Mutations in a nanobody designed against a DUF4279 protein

The target is a DUF4279 domain-containing protein from Nostocales.

Target sequence: MSNNNLATLVITSSVLTTQDITNYLKINPNRSHEKGTPLNPRIPDKNIRDESSWMLRSKLNQENSLEEKINELLDIVQSNLDLFREIEKYIDVEIYCSLFLREKSSTFYLSSKTLAKISAIPIDIIVAIYPYDESEQN

Starting nanobody, numbered sequentially rather than by an antibody scheme: QVQLQESGGGLVQAGGSLRLSCVASGRTISDDLMVWFRQAPGKERKFVAAIYEDIEYYAESVKGRFTISRDNAKNTVHLQMNSLKPEDTAVYYCHSRDFATHEEYWGKGTQVTVSS

Computed backbone of the complex, before any changes:
């Protein structure tokens, strides 16, 4: 199947800090940005972030399918389901995926068990698809 | 505000090398998925290479010939292009995407022309 993919759990909030999220989950993010910080440090009064963002990349390697990476991240949500339900009005939860096509066509599979995990709380799945670059006989 | 600026394009003979650079201003790129695309005349824009943290992704047509790298201290992404072929002739675009906001940023492109 596809072996060029990436999945990241993204939690954003205009209310909770990234430290709040870290403390609740007991998981350090790969990347985080706090509300009220500038996008450009050299222009501190412009383009100020209006939400905090907490981002955790799947730890699975490039041989794992995209669904396996999505399930790894969903298991974090499942292990903390009561928390996510408690704070869901203060956060947006996404799994942001990238799929680098290596063939003219490819399939993306989500099992019924995976879909059940997604439906347990509001979670958006976003898949950015990068077009196949045809390898000719050259 | 946020700008991506490519440089390093030009005319080169087949078999030659070029090094493209993409300098970002207005945000740090260390958190971004950084992507090189290319567009040949009359064709669709196509993925060439991407880097996220230390993970590199390559289109099959360039694997083994091109190397993507990132210099976070200089807020720059590079594309080292070796063993260039005429079919590599295209405008090369630098692209980034912010996973949290979904904002996308594109450079203006740099022309690479490979003569036979």
């Amino acid at each position: 199947m596809s072996n060029n993919n990436l999945a990241t759990l993204v939690i954003t909030s205009s209310v909770l800090t990234t430290q709040d999220i870290t403390n609740y989950l007991k998981i350090n993010p790969n990347r985080s940005h706090e509300k009220g910080t500038p996008l450009n440090p050299r222009i501190p009064d412009k383009n100020i972030r209006d939400e905090s963002s907490w981002m955790l990349r799947s730890k699975l390697n490039q041989e794992n399918s995209l669904e396996e990476k999505i399930n790894e991240l969903l298991d974090i949500v499942q292990s903390n389901l009561d928390l996510f339900r408690e704070i869901e009005k203060y956060i947006d939860v996404e799994i942001y995926c990238s799929l680098f096509l290596r063939e003219k066509s490819s399939t993306f599979y989500l099992s019924s068990k995976t879909l059940a995990k997604i439906s347990a709380i509001p979670i958006d799945i976003i898949v950015a698809i990068y077009p196949y670059d045809e390898s000719e006989q050259n | 505000q946020v700008q991506l600026q490519e440089s390093g394009g030009g005319l080169v003979q087949a078999g030659g090398s070029l090094r493209l650079s993409c300098v970002a201003s207005g945000r740090t790129i260390s958190d971004d998925l950084m992507v090189w695309f290319r567009q040949a005349p009359g064709k669709e824009r196509k993925f060439v290479a991407a880097i996220y943290e230390d993970i590199e992704y390559y289109a099959e047509s360039v694997k083994g010939r091109f190397t993507i790298s990132r210099d976070n201290a200089k807020n720059t992404v590079h594309l080292q292009m070796n063993s260039l072929k005429p079919e590599d002739t295209a405008v090369y675009y630098c692209h980034s995407r912010d996973f949290a906001t979904h904002e996308e940023y594109w450079g203006k492109g740099t022309q690479v022309t490979v003569s036979s």

All structures and binding outcomes here are computed predictions, not measurements.

The first variant carries S30E in CDR1, where Ser30 makes a backbone hydrogen bond with target Arg31. Predicted affinity is essentially unchanged, and the starting design is retained. Glu30 only grazes Arg31, but new contacts elsewhere, including those with target Asn40 and Arg42, may offset the lost bond.

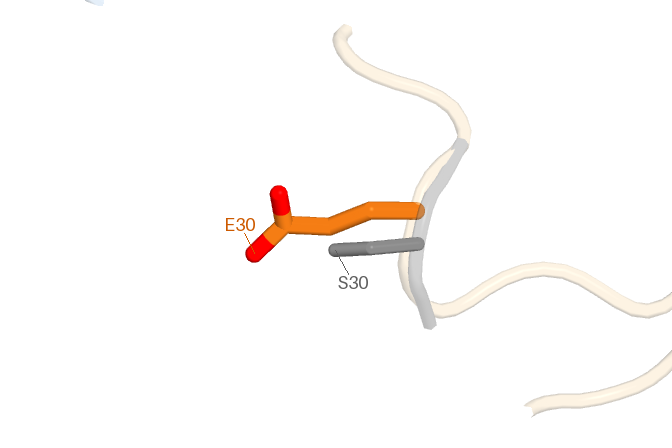
The S30E site, with the old side chain gray, the new one orange, and no target residue (blue in other close-ups) near enough to draw. The close-ups each come from a single predicted structure, whose polar contacts are dashed; the text goes by what most predictions agree on, which may be fewer bonds.

T28V and D54E are tested together. Thr28 lightly touches target Leu39, while Asp54 has no stable partner. The modelled interface improves, and both mutations are carried forward. Val28 rests against target Asn40 and forms a main-chain hydrogen bond with Leu39. Glu54 remains unengaged, so better seating of CDR1 is the likelier cause, although neither mutation is tested alone.

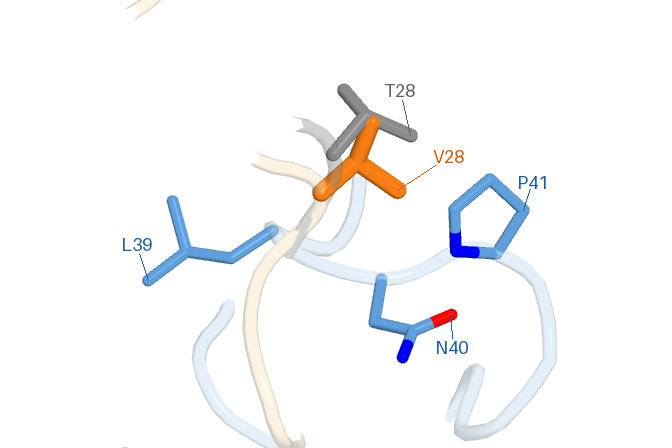
T28V beside target Leu39, Asn40 and Pro41.

Y52W enlarges a CDR2 tyrosine that contacts target Leu6, Arg31 and Arg57 and hydrogen-bonds to Arg31. Predicted affinity falls sharply. Trp52 keeps Leu6 and Arg57 but loses Arg31, and binder Val28 and Phe99 also lose packing. The bulkier ring, which lacks the hydroxyl, probably fits this site poorly.

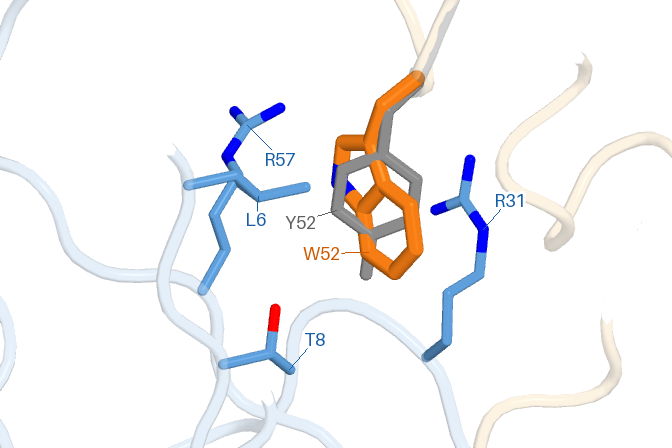
Y52W among target Leu6, Thr8, Arg31 and Arg57.

The next variant combines Y52N at the same tyrosine with L33S, which replaces a CDR1 leucine lying against target Phe100 and Tyr130. It scores far below the best design so far. No reliable binding pose emerges, plausibly because two small polar residues cannot replace the lost hydrophobic surface.

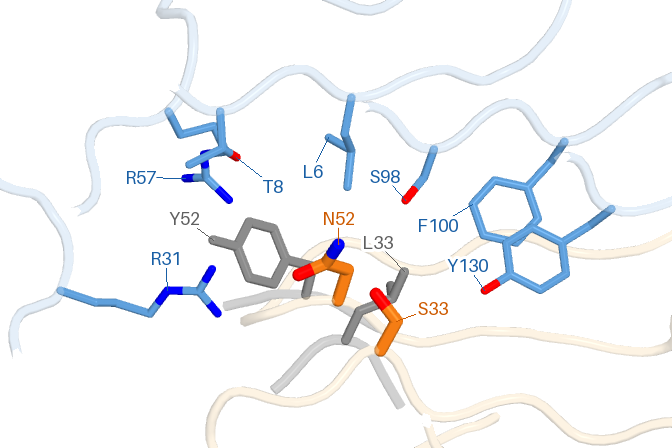
Y52N and L33S, with target residues including Leu6, Arg57, Phe100 and Tyr130.

A59N alters a CDR2 alanine that only brushes target Asp133. Predicted affinity holds level, and the mutation is not kept. Asn59 skims target Pro131, Tyr132 and Asp133, while binder Ser61 loses its hydrogen bond to Asp133. The position appears peripheral.

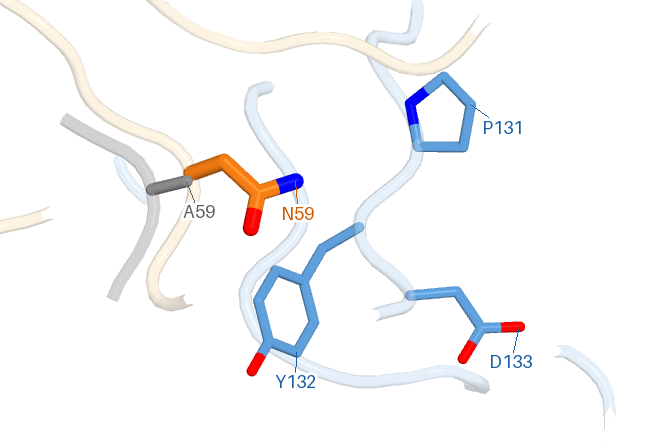
A59N near target Pro131, Tyr132 and Asp133.

In CDR3, F99W replaces a phenylalanine that sits against target Thr8 and Tyr96. The modelled interface deteriorates. Trp99 retains Tyr96 but exchanges Thr8 for target Met55, suggesting that the larger ring settles less favorably on these strands.

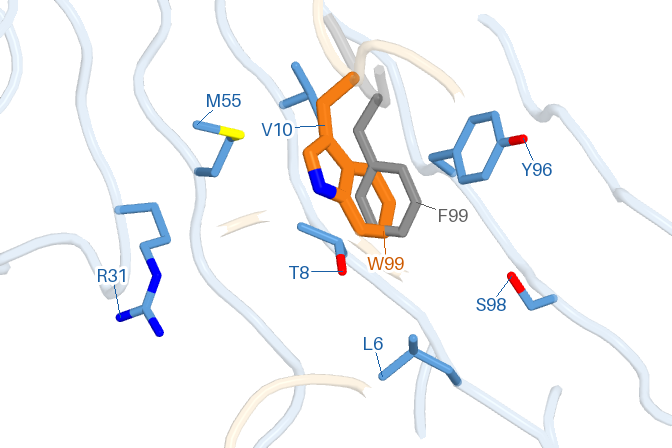
F99W with nearby target residues, including Thr8, Met55 and Tyr96.

Another variant joins R27L, D31E, Y52M and F99V. Beforehand, binder Arg27 contacts target Leu39, Asp31 contacts target Arg31, and Tyr52 and Phe99 pack as described above. The variant scores below the best design so far. Glu31 adds a salt bridge to Arg31, but Leu27 makes only glancing contact, Met52 keeps only Leu6, and Val99 trades Thr8 for Met55. Lost aromatic packing may outweigh the new charge pair, though the effects cannot be separated.

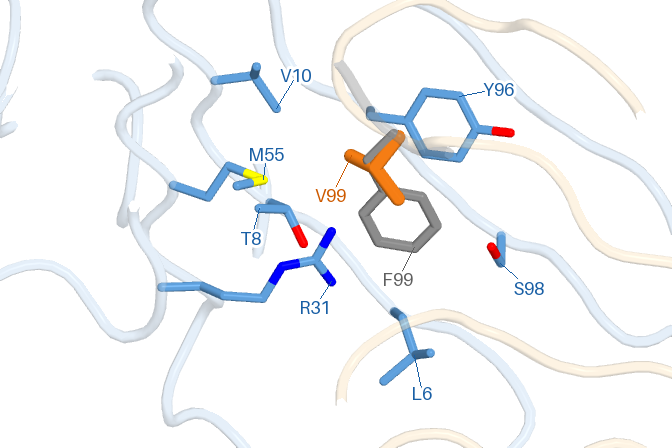
F99V with nearby target residues, including Thr8, Met55 and Tyr96.

G26A and L33I change a glycine with a backbone hydrogen bond to target Asn47 and the leucine on target Phe100 and Tyr130. Predicted affinity falls. Ala26 preserves the bond and nearby binder residues gain contacts, but Ile33 hardly reaches either ring. Branching closer to the backbone may make isoleucine the wrong shape here, although G26A could also contribute.

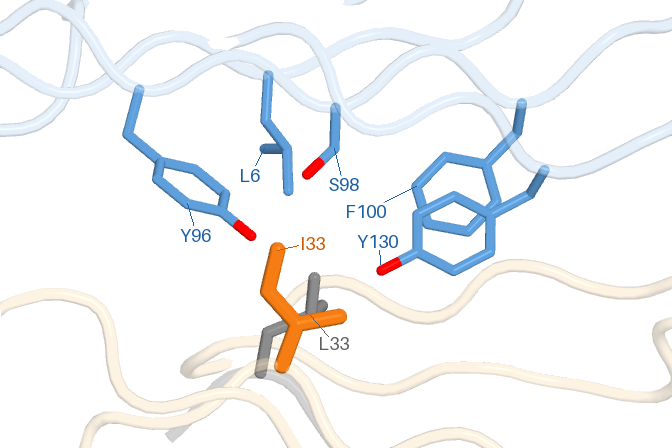
L33I facing target Leu6, Tyr96, Ser98, Phe100 and Tyr130.

L33I is then combined with Y52L, Y58W and R97K. Besides the Leu33 and Tyr52 sites, this affects Tyr58, which grazes target Asn4, and Arg97, which packs against and hydrogen-bonds to target Tyr96. The modelled interface deteriorates markedly. Lys97 preserves both interactions and Trp58 stays marginal, whereas Ile33 again loses its packing and Leu52 holds only Leu6. Those two losses offer the simplest explanation.

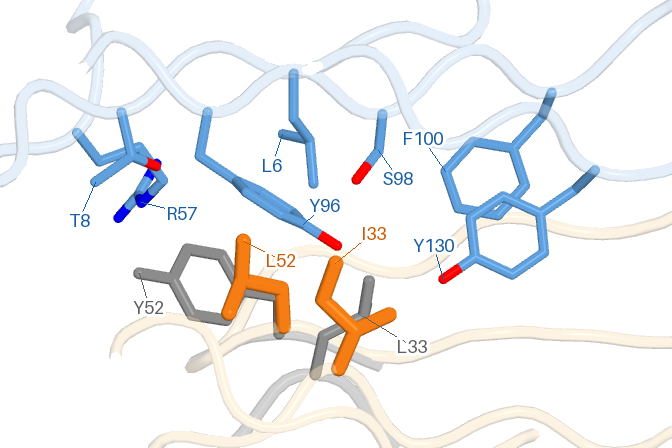
Y52L and L33I, with target residues including Leu6, Arg57, Phe100 and Tyr130.

The pair L33F and I55T replaces the same leucine and a CDR2 isoleucine that leans on target Arg57. The result is far below the best design so far. Phe33 keeps both aromatic partners and adds target Leu6 and Ser98, Thr55 hydrogen-bonds to Arg57, and binder Phe99 loses Thr8. These contacts do not readily explain so large a drop; crowding at 33 or lost nonpolar packing at 55 could be responsible.

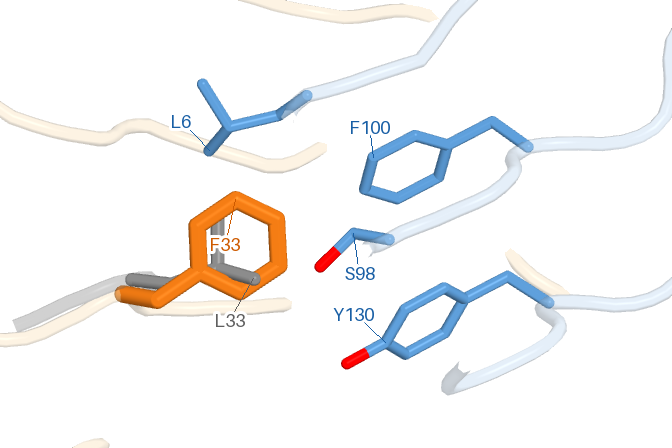
L33F among target Leu6, Ser98, Phe100 and Tyr130.

I55L alone changes the branching of the residue against target Arg57. Predicted affinity rises, making this the best design so far. Leu55 still lies on Arg57, while hydrogen bonds involving backbone atoms appear from binder Ser30, Phe47 and Tyr57 to target Arg31, Pro131 and Asn5, respectively. Leucine may let the wider binding face settle more closely.

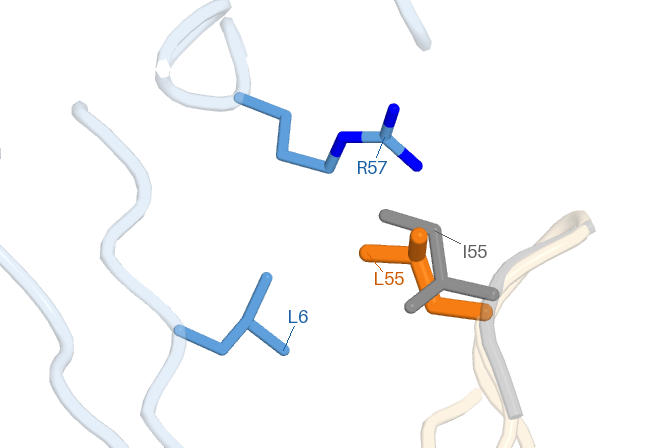
I55L beside target Leu6 and Arg57.

On this background, a variant introduces R27S, D31E, V35Y and Y57I. Arg27 contacts target Leu39, Asp31 engages target Arg31 and His33, Val35 meets target Tyr130, and Tyr57 touches target Asn4 and Phe100 while bonding to the Asn5 backbone. Predicted affinity falls steeply. Ser27 makes little contact, and the His33 and Asn5 hydrogen bonds disappear. Tyr35 reaches both Phe100 and Tyr130 as binder Leu33 loses them, suggesting that the added ring displaces a useful neighbor.

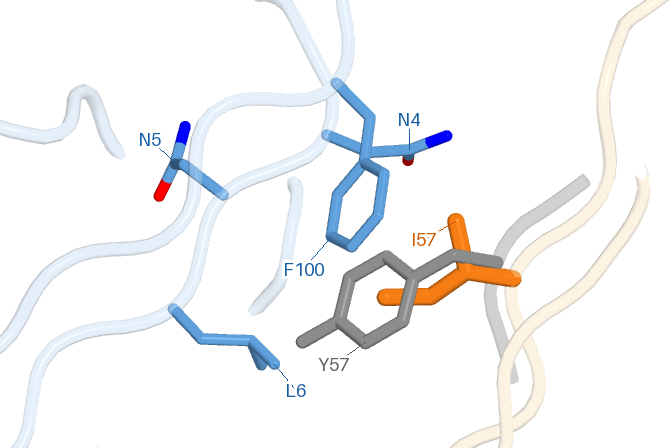
Y57I with target Asn4, Asn5, Leu6 and Phe100.

R27H, L33M, V35I and L55P together alter the residues that cover target Leu39, Phe100, Tyr130 and Arg57. The modelled interface deteriorates severely. The nanobody shifts: His27 leaves Leu39, Met33 retains only Phe100, and Pro55 has no lasting contact, although Ile35 still meets Tyr130. Proline may distort CDR2, but no single mutation can be blamed.

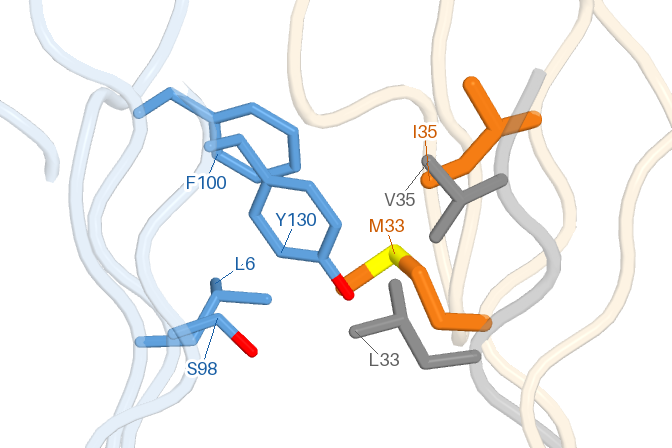
L33M and V35I opposite target Leu6, Ser98, Phe100 and Tyr130.

D32A removes a CDR1 carboxylate that has no stable contact with the target. The variant scores about level with the best design so far and is set aside. Ala32 is equally unengaged, so the charge seems dispensable despite small contact changes elsewhere.

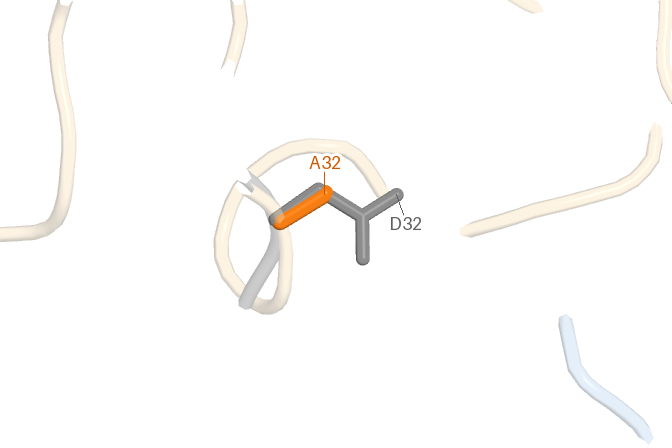
The D32A site, with no target residue near enough to draw.

I29P and A100P are next combined with S30E and D32A. Ile29 and Asp32 lack steady partners, Ser30 has its backbone bond to target Arg31, and Ala100 in CDR3 only skims target Val10, Thr12, Ser53 and Met55. Predicted affinity rises, and all four mutations are kept. Pro100 nestles against Val10, Ser53 and Met55, and binder Arg97 gains contacts with target Ala128 and Tyr130. Pro29 takes over target Leu39 from Arg27, while Glu30 meets target Pro41 and forms a salt bridge with Arg42; the backbone bonds of binder Gly26 and Val28 are lost. The prolines may stiffen their loops while adding nonpolar contact. S30E and D32A are each neutral alone in earlier variants, which points to the prolines or to a joint effect.

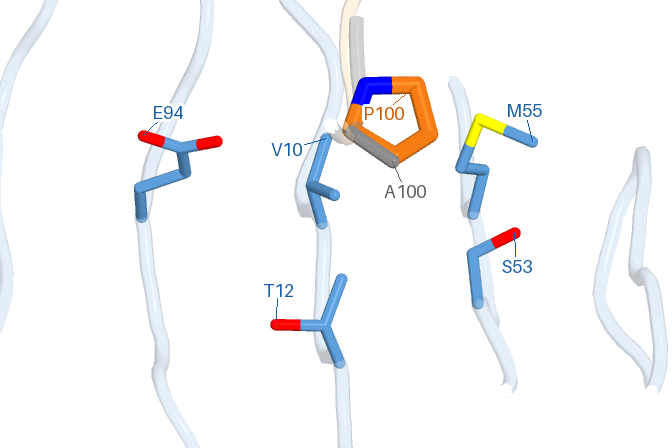
A100P with target Val10, Thr12, Ser53, Met55 and Glu94.

This last variant is the best overall. It carries T28V, I29P, S30E, D32A, D54E, I55L and A100P, and its confidently modelled interface scores far above that of the starting design.

Final sequence: QVQLQESGGGLVQAGGSLRLSCVASGRVPEDALMVWFRQAPGKERKFVAAIYEELEYYAESVKGRFTISRDNAKNTVHLQMNSLKPEDTAVYYCHSRDFPTHEEYWGKGTQVTVSS

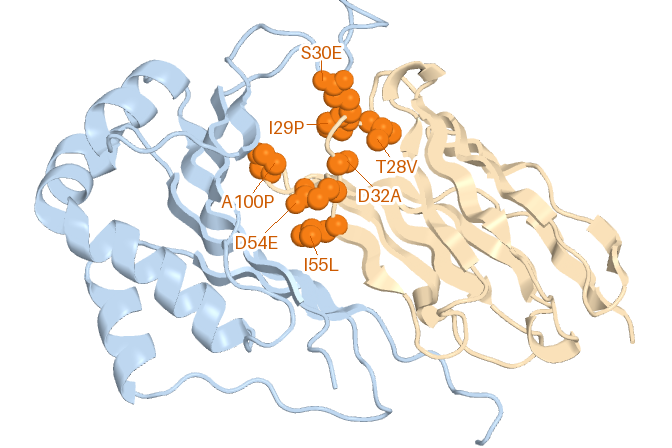
The final complex, with the target pale blue, the binder pale orange and the side chains that differ from the start as orange spheres.

The predictions favor a binder that covers the target's strands with closely fitted hydrophobic side chains. Binder Leu33, Val35, Phe37, Phe47 and Tyr57 surround target Phe100 and Tyr130, while binder Tyr52 lies on Leu6 and Arg57, and binder Arg97, Phe99 and His102 gather around Tyr96. Single mutations support tyrosine at 52 and phenylalanine at 99 over tryptophan, and leucine at 55 over isoleucine. Every variant that replaces Leu33 scores lower, though always alongside other mutations.

Around this core, the favored design places acidic residues near the target's arginines, with Glu30 at Arg42, Glu53 at Arg31 and Arg57, and Glu54 now also at Arg57. Prolines at 29 and 100 supply compact loop contacts. The predictions argue against enlarging or shrinking the core side chains, and against combinations that put threonine or proline at 55, even when they add a contact elsewhere.